The binder, a nanobody, covers a patch of linear gramicidin synthase subunit B from Actinomycetes made up of the N-terminal tail, an arginine-rich helix, and the end of another helix with the loop that follows it. The patch mixes charged side chains, hydrophobic ones and exposed backbone.

Target: MIRGPAWFRRRRLERELTEVWCAVLRRERIGRTDRFADLGGDSIAAVRIVNALADRLGTDLSVRVLLETQTVAGMAERVLAPGDGEAGP

Starting nanobody: QVQLVESGGGSVQAGGSLRLSCAASGSISEDYSMAWFRQAPGKGREGVAVINYVPKYADAVKGRFTISQDNAKNTLYLQMNSLKPEDTAMYYCAAKEGPSNWKLLFQASNLDYWGQGTQVTVSS

Structure prediction before any mutation:
């Protein structure tokens, strides 16, 4: 394997998620546990985030997953979880 | 800085299965995106399967091939099921240092490190 422990992969993923959230929500910083709703997220922002992540990372997350997890950390957990949703490989 | 060594290739009849391995060694201070490519005689290298955070596959192998990793062993795998004669090729493990859009990992020019390859031959 040409990667560090799973902890490094998760941290890098959370960093990439944070960049997308910051761009869409127009924030300079978002903490890994800041809640989407508290950051002023609405349904349009949720769609924009999910679409940007699909394009950049190849994820197949739904708006529902974002709204359920509410946080960058929660989304990262769903991306790295073993069992796929309907659109997995 | 990083060495990649493939193994597990061989000859198999159509419909059979093979599991390729790619052992990685050397300096591994960062996360790398990993890929499997293949090259049939007289053709260019084509991307088969890539993984950054989630696996993605070329259309020709979807549903038949599975890329996976064992972080404890520094090993990347390609499980190849339902093999067809068209899958006959030299298979290469490849790696990209740092972040990348997943679609770019399917282009050989974007990969930083390459193994020497392992031959897969599928007879009809």
């Amino acid at each position: 394997m040409i990667r560090g422990p799973a902890w490094f992969r998760r941290r890098r993923l959370e960093r990439e998620l944070t960049e997308v959230w910051c761009a869409v929500l127009r924030r300079e910083r978002i903490g890994r546990t800041d809640r989407f709703a508290d950051l002023g997220g609405d349904s349009i922002a949720a769609v924009r985030i999910v679409n940007a992540l699909a394009d950049r990372l190849g994820t197949d997350l739904s708006v529902r997953v974002l709204l359920e997890t509410q946080t960058v950390a929660g989304m990262a957990e769903r991306v790295l979880a073993p069992g796929d949703g309907e659109a997995g490989p | 800085q990083v060495q990649l060594v493939e193994s597990g290739g061989g000859s198999v009849q159509a419909g059979g299965s093979l599991r390729l391995s790619c052992a990685a060694s050397g300096s591994i201070s960062e996360d790398y995106s990993m890929a499997w490519f293949r090259q049939a005689p007289g053709k260019g290298r084509e991307g088969v399967a890539v993984i950054n955070y989630v696996p993605k596959y070329a259309d020709a192998v979807k549903g038949r091939f599975t890329i996976s990793q064992d972080n404890a062993k520094n090993t990347l795998y390609l499980q190849m099921n339902s093999l067809k004669p068209e899958d006959t090729a030299m298979y290469y493990c490849a790696a990209k240092e740092g972040p990348s859009n997943w679609k770019l990992l399917f282009q050989a020019s974007n990969l930083d490190y390459w193994g020497q390859g392992t031959q897969v031959t599928v007879s009809s």

Numbering is sequential along each chain, with no antibody scheme applied. All structures and binding outcomes here are computed predictions, not measurements. Every substitution is in the binder, and each variant is compared with the working design, the best so far, which begins as the starting nanobody.

## Variant 1

D31S/Y32K/N101Q leaves predicted binding essentially unchanged, so the starting design stays. In CDR1, D31 had a salt bridge to target R12 and Y32 held target I2; in CDR3, N101 hydrogen-bonded to the backbone of target D55. All of these go as the pose shifts, while S31 gains a backbone hydrogen bond to R12 and binder E30 meets target F8. The original contacts appear replaceable.

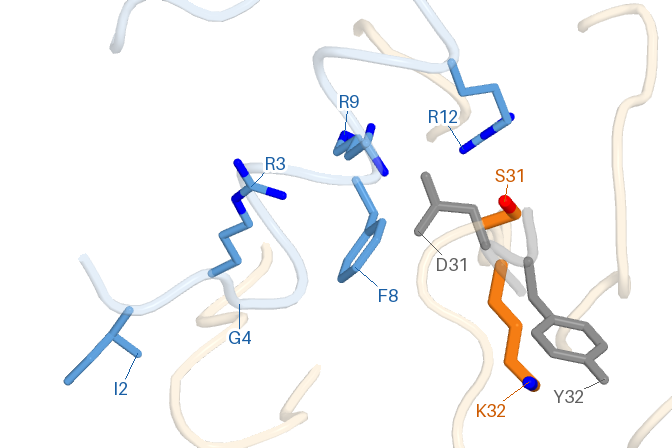
D31S and Y32K near target I2, F8, R9 and R12, with old side chains gray, new ones orange and target residues blue. Dashes in these pictures mark polar contacts in a single prediction; the text follows the consensus of the predictions, so the two can differ.

## Variant 2

S33P is expected to enhance affinity and becomes the working design. The CDR1 serine only grazed target R12, whereas proline rests against it in a shifted pose. Proline also restricts the backbone, so it may help by shaping the loop.

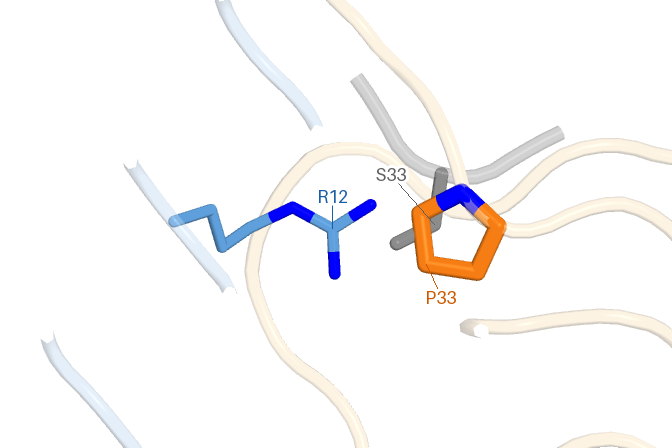
S33P beside target R12.

## Variant 3

Predicted affinity rises with S29Y/D31K/N101R, and all three are carried forward. R101 turns a marginal contact into a salt bridge with target D55. K31 gives up the aspartate's salt bridges to target R9 and R12, but stays against F8 and hydrogen-bonds to R12 through its backbone. Y29 merely brushes R9, and binder P33 eases away from R12. The new charge pair is a plausible contributor, though it is not tested alone.

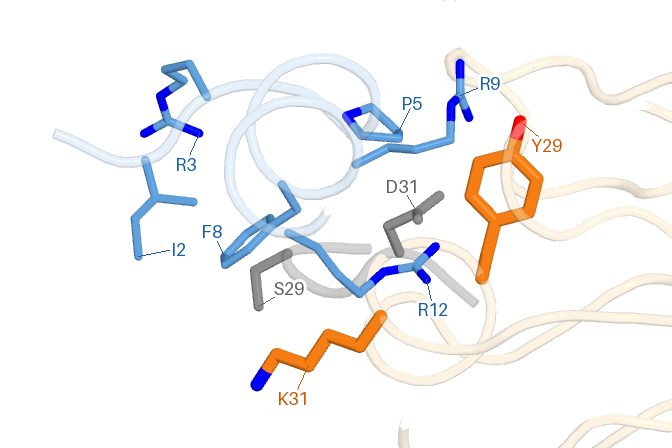
D31K and S29Y near target P5, F8, R9 and R12.

## Variant 4

K31Q/V54I/K56Q is predicted to destabilize the complex and is dropped. Q31 moves from target F8 to P5 and R9. In CDR2, I54 fits more closely against target G58 and T59 than valine did, while Q56 keeps the hydrogen bond to G58 but loses the lysine's packing there. These small exchanges leave the cause unclear.

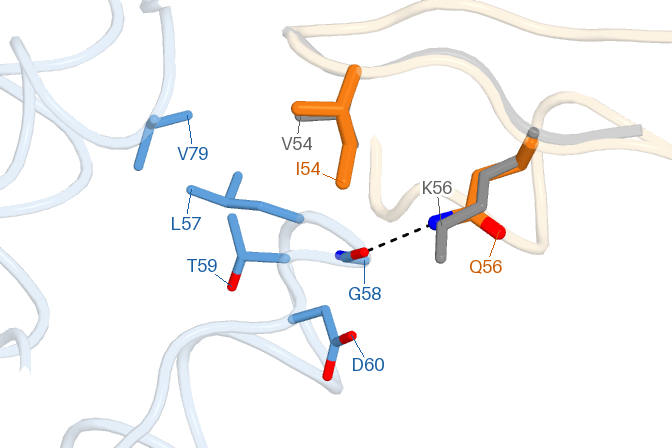
V54I and K56Q near target L57, G58 and T59.

## Variant 5

With E30T/Y53K/S100D, predicted affinity falls sharply, and no reliable pose emerges. In the working design, Y53 of CDR2 lies among target R9, R12, L13, E16, L57 and L80, hydrogen-bonding to R12 and E16. Lysine lacks the ring and would bring positive charge close to the arginines. That is a likely problem, although E30, which lies against target P5 and F8, and the peripheral S100 also change.

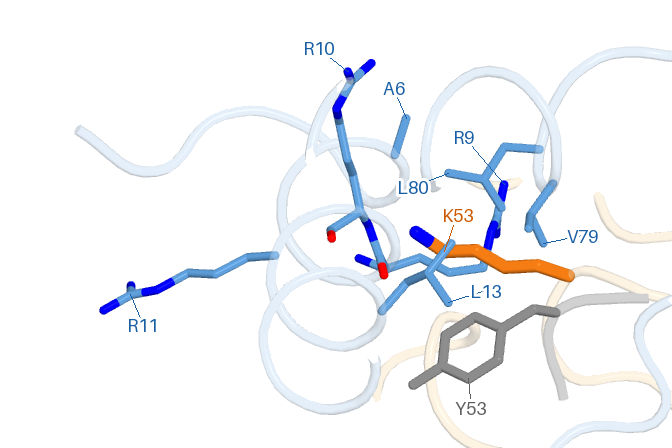
Y53K laid onto the earlier design's pose, near target R9, L13 and L80.

## Variant 6

W102E alone is expected to reduce affinity greatly, leaving the binder without a dependable placement. This CDR3 tryptophan covers target L57 and G58 and hydrogen-bonds to the backbone of A54 and R56. Glutamate offers neither a broad nonpolar face nor a side-chain donor, and its charge probably sits poorly near backbone carbonyls and target D55.

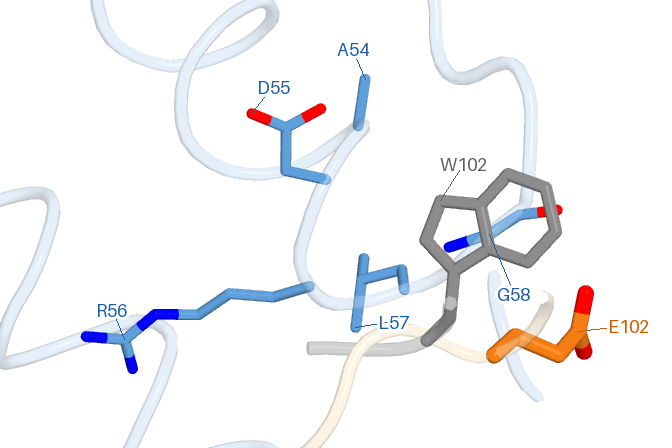
W102E beside target A54, D55, R56, L57 and G58.

## Variant 7

Predicted binding is strongly reduced by Y29S/Y53R/R101K, and the pose is again uncertain. Y29 had little contact to lose, and lysine could in principle still pair with target D55. Suspicion therefore falls on Y53R, which puts a cation in place of a ring nestled among the target's leucines and arginines.

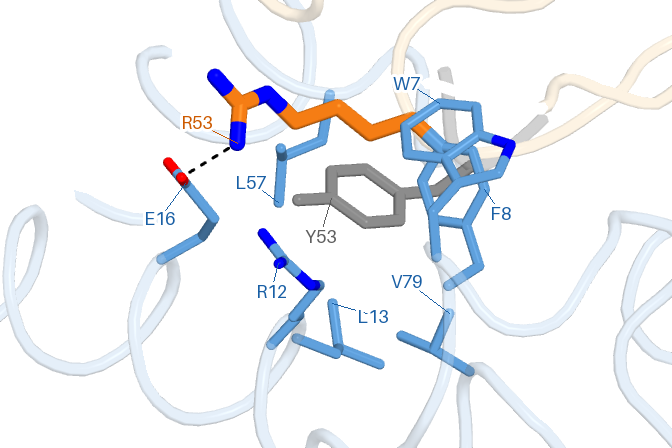
Y53R near target R12, L13, E16 and L57.

## Variant 8

Y29F/E30Y/K56Y is predicted to destabilize the complex severely, with no trustworthy pose to inspect. Y29F removes only a hydroxyl from a marginal contact. The other substitutions introduce rings where E30 met target P5 and F8 and where K56 hydrogen-bonded to the backbone of target G58. Either might fit badly.

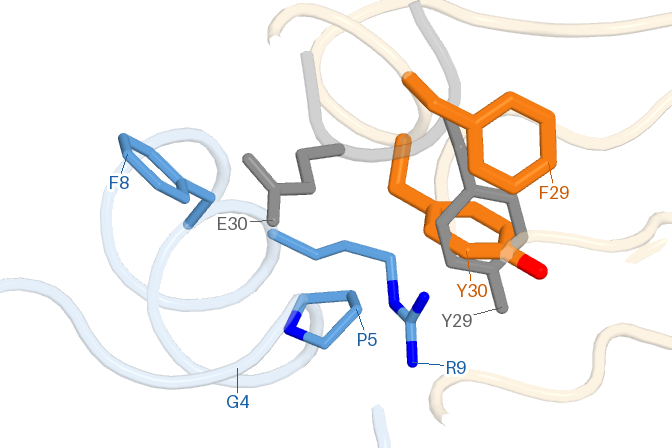
E30Y and Y29F laid onto the earlier design's pose, near target P5, F8 and R9.

## Variant 9

K31R makes no appreciable difference to predicted affinity, so lysine stays. Arginine keeps the contact with target F8 and the backbone hydrogen bond to R12, and binder V54 settles against target T59. Neither contact at position 31 seems to depend on which basic group ends the side chain.

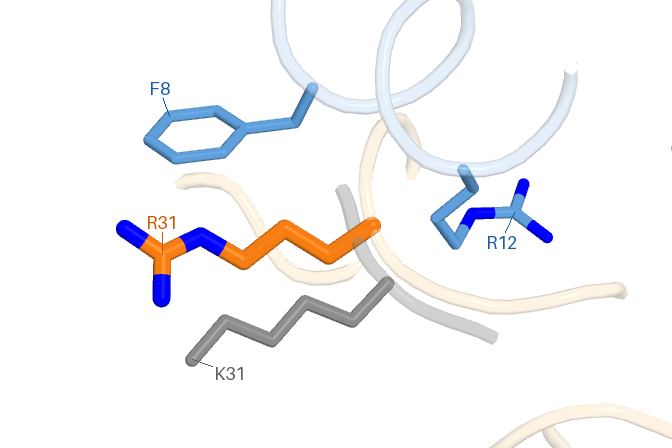
K31R beside target F8 and R12.

## Variant 10

Predicted affinity drops steeply for Y29R/Y32F/Y53E, which cannot be placed with confidence. Y29 and Y32 only skimmed target R9 and R12, so Y53 is the main contact removed. Glutamate might suit the arginines, but it would also face target E16 and cover the leucines poorly. Variants with either charge at position 53 fare badly, suggesting that the ring matters.

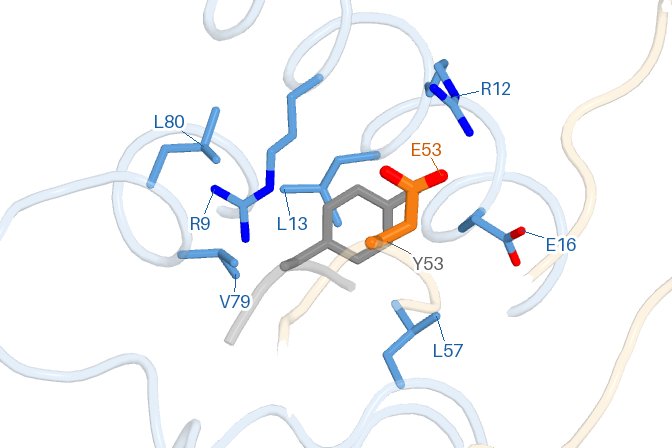
Y53E among target R9, R12, L13, E16, L57 and L80.

## Variant 11

Y29V/K31M/R101G is expected to reduce affinity substantially. M31 reproduces the lysine's contacts, and V29 loses only a faint one. G101, however, cannot form the salt bridge to target D55, and binder Y53 loses touch with target L80. Binder W102 gains a hydrogen bond to the backbone of D55, which apparently does not compensate.

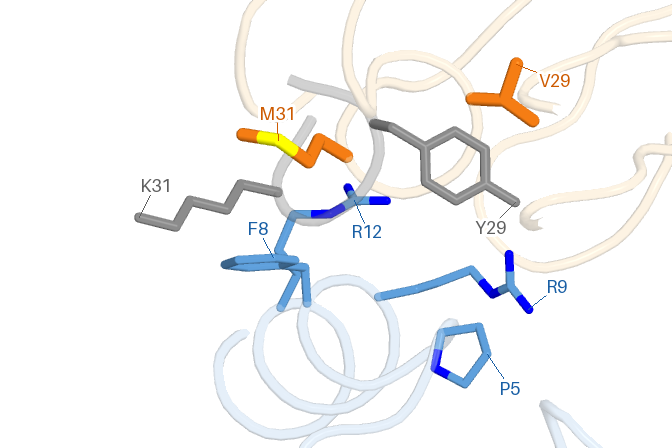
K31M and Y29V near target P5, F8, R9 and R12.

## Variant 12

For Y29S/P33S/W102Y, predicted binding is greatly reduced. Y102 still covers target L57 and G58 but lacks the tryptophan's hydrogen bond to the backbone of A54. S29 gains hydrogen bonds to target P5 and R12, while binder K31 and Y53 lose theirs to R12. S33 touches R12 as lightly as proline did, but undoes an earlier favorable substitution, so both P33S and W102Y may contribute.

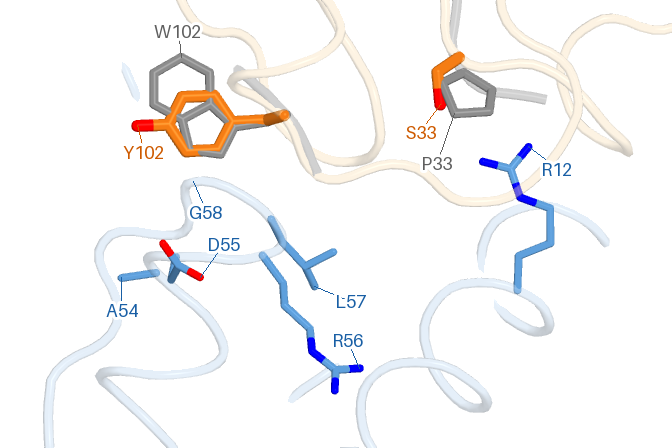
W102Y and P33S near target R12, A54, L57 and G58.

## Variant 13

Predicted affinity falls a long way with E30Y/V54F/W102Y, and no convincing pose remains. Bulky rings replace E30, next to target P5 and F8, and V54, at the edge of the target loop around G58. The tryptophan's indole goes too. Crowding is possible, but the effects cannot be separated.

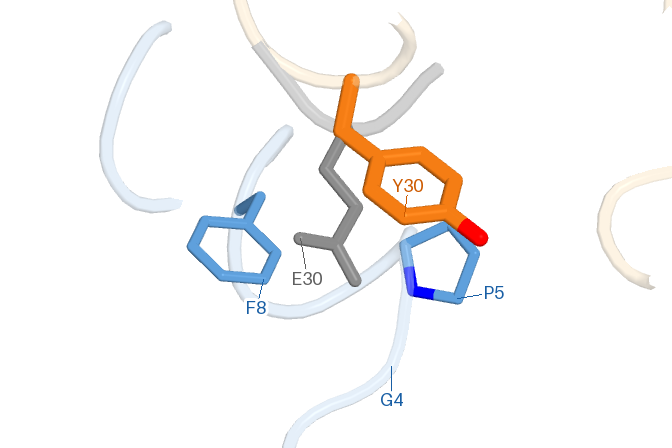
E30Y near target G4, P5 and F8.

## Variant 14

N52S/E97D/Q107N is expected to reduce affinity. In CDR2, N52 hydrogen-bonded to target R12; the shorter serine loses that bond and only grazes R9 as the pose shifts. Positions 97 and 107 make no consistent target contact before or after. The lost bond is the visible explanation, though an indirect effect on CDR3 is possible.

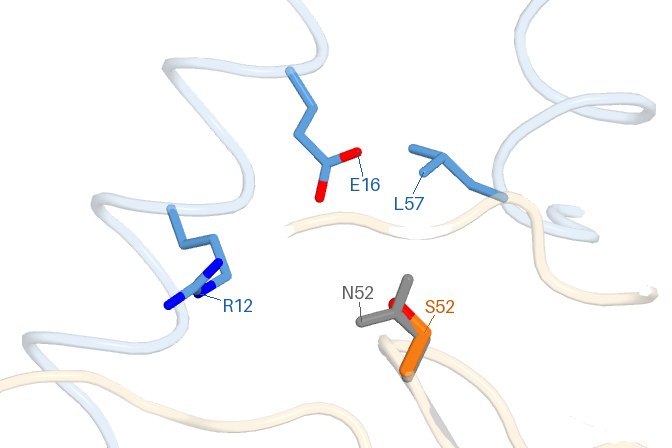
N52S near target R12, E16 and L57.

## Variant 15

Predicted binding is reduced with Y29L/S100D/R101K. K101 preserves the salt bridge to target D55, and D100 stays at the fringe of target R56 without pairing with it. L29 makes no lasting contact, and framework Q69 loses its hydrogen bond to target R9. Keeping the charge at position 101 does not suffice in this combination.

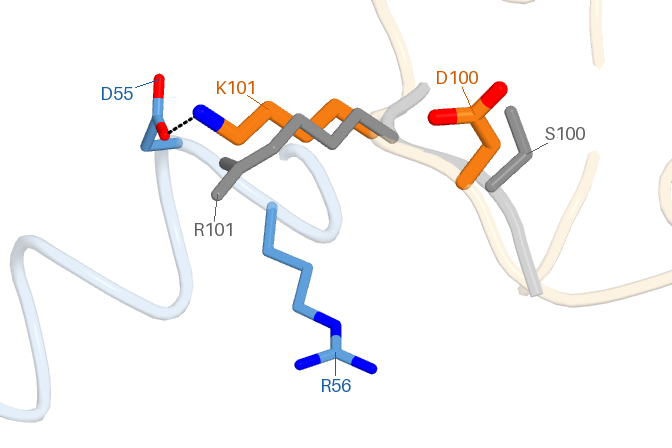
R101K and S100D beside target D55 and R56.

## Variant 16

Y29S/E30D/L111M is predicted to stabilize the complex and becomes the working design. E30 simply lay against target P5 and F8. The shorter D30 contacts A6 and F8 and hydrogen-bonds to the backbone of W7, F8 and R9, with its own backbone also bonding to R9 and R12. This resembles a helix cap, in which a carboxylate accepts hydrogen bonds from the free amide groups of a helix's first turn.

Binder S27 also reaches target F8, and binder P55 reaches target G85. S29 remains marginal and M111 has no steady target contact, so D30 is the likeliest source of the gain, although no variant isolates it.

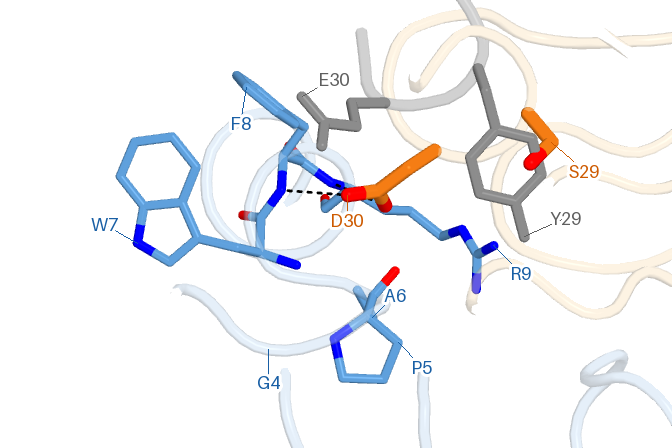
E30D and Y29S near target P5, A6, W7, F8 and R9.

## Variant 17

K31D/N52S/W102Y brings a large fall in predicted affinity. D31 trades target F8 for R9 without regaining its earlier salt bridges. S52 loses the hydrogen bond to target R12, and Y102 loses those to the backbone of A54 and D55. The pose shifts, binder S27 leaves F8, and D30 lets go of target A6 and W7, so the damage is spread over all three loops.

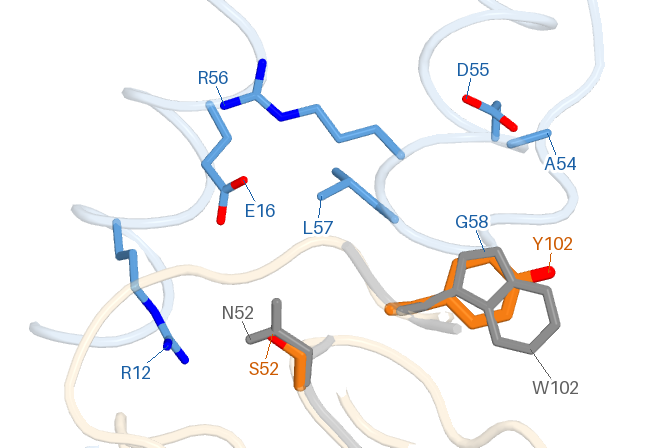
W102Y and N52S near target R12, A54, D55, L57 and G58.

## Variant 18

K31Q/P33Q/R101K is predicted to destabilize the complex markedly. K101 retains the salt bridge to target D55 and adds contact with R56. Q31, though, loses target F8 and the backbone hydrogen bond to R12, which Q33 only skims. Binder S27 and D30 shed the same contacts as in variant 17, suggesting that CDR1 has lost its favorable shape.

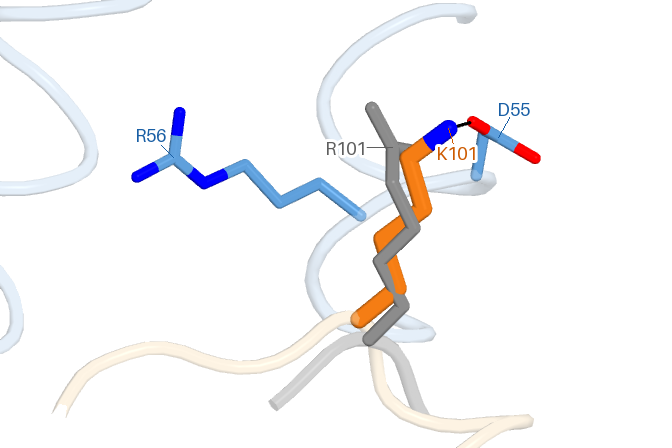
R101K beside target D55 and R56.

## Variant 19

Y32R by itself is expected to reduce affinity considerably. Both residues make only glancing contact with target R12, yet binder S27 leaves F8, and D30 loses A6 and W7 while picking up P5. Tyrosine may support the loop shape that positions D30. The need may be specific to this design, since Y32K was tolerated in variant 1, in another pose and before D30 was present.

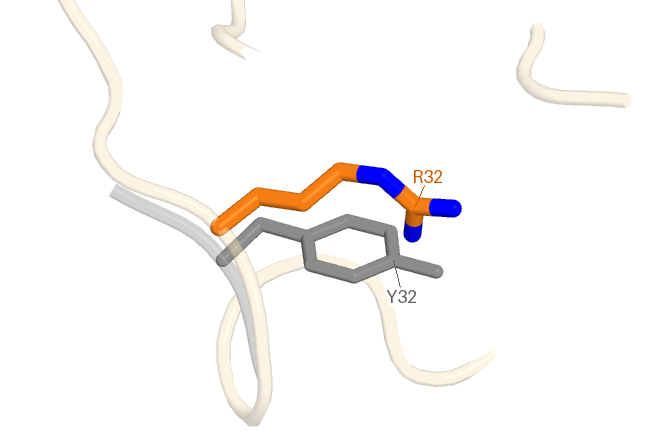
Y32R, with no target residue close enough to be drawn.

## The resulting design

The best design overall is variant 16, which differs from the start by S29 being restored after a spell as tyrosine and by carrying E30D/D31K/S33P/N101R/L111M. Its modelled interface is confident, and predicted binding is greatly improved over the starting nanobody.

Final nanobody: QVQLVESGGGSVQAGGSLRLSCAASGSISDKYPMAWFRQAPGKGREGVAVINYVPKYADAVKGRFTISQDNAKNTLYLQMNSLKPEDTAMYYCAAKEGPSRWKLLFQASNMDYWGQGTQVTVSS

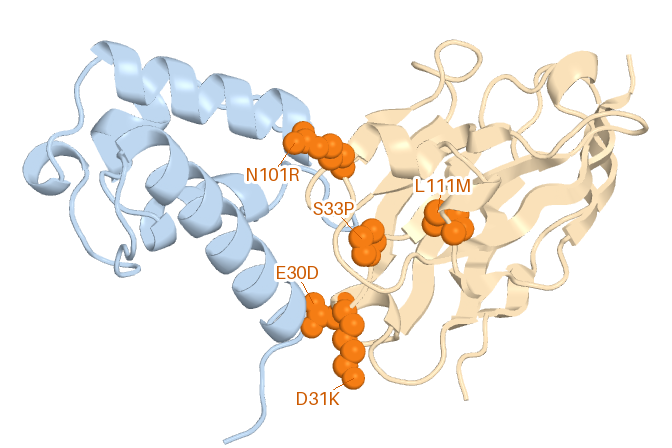
The final complex, with the target pale blue, the binder pale orange and side chains that differ from the start as orange spheres.

## What this target wants

The predictions favor two aromatic anchors. Binder Y53 supplies a ring and a hydroxyl for the mixed site around target R12, L13, E16 and L57. Binder W102 covers target L57 and G58 and hydrogen-bonds to the neighboring backbone. Every variant replacing either fares much worse, even with tyrosine at 102, although only W102E is tested alone.

At the start of the arginine-rich helix, the predictions favor a short acidic residue at binder position 30 to cap the target backbone. They also favor a long side chain at 31 against target F8, with lysine and arginine about equal, and Y32 and P33 behind it, probably to hold CDR1 in shape. Around the anchors, the favored design has R101 pairing with target D55, and N52, K56 and Q69 hydrogen-bonding to target R12, G58 and R9 respectively.

The changes to avoid are charged residues at 53, glutamate at 102 and arginine at 32. On weaker evidence from combined substitutions, a bulky ring at 30 and a shorter side chain at 52 are also disfavored. Even residues that hardly touch the target deserve care, because they may position the ones that do.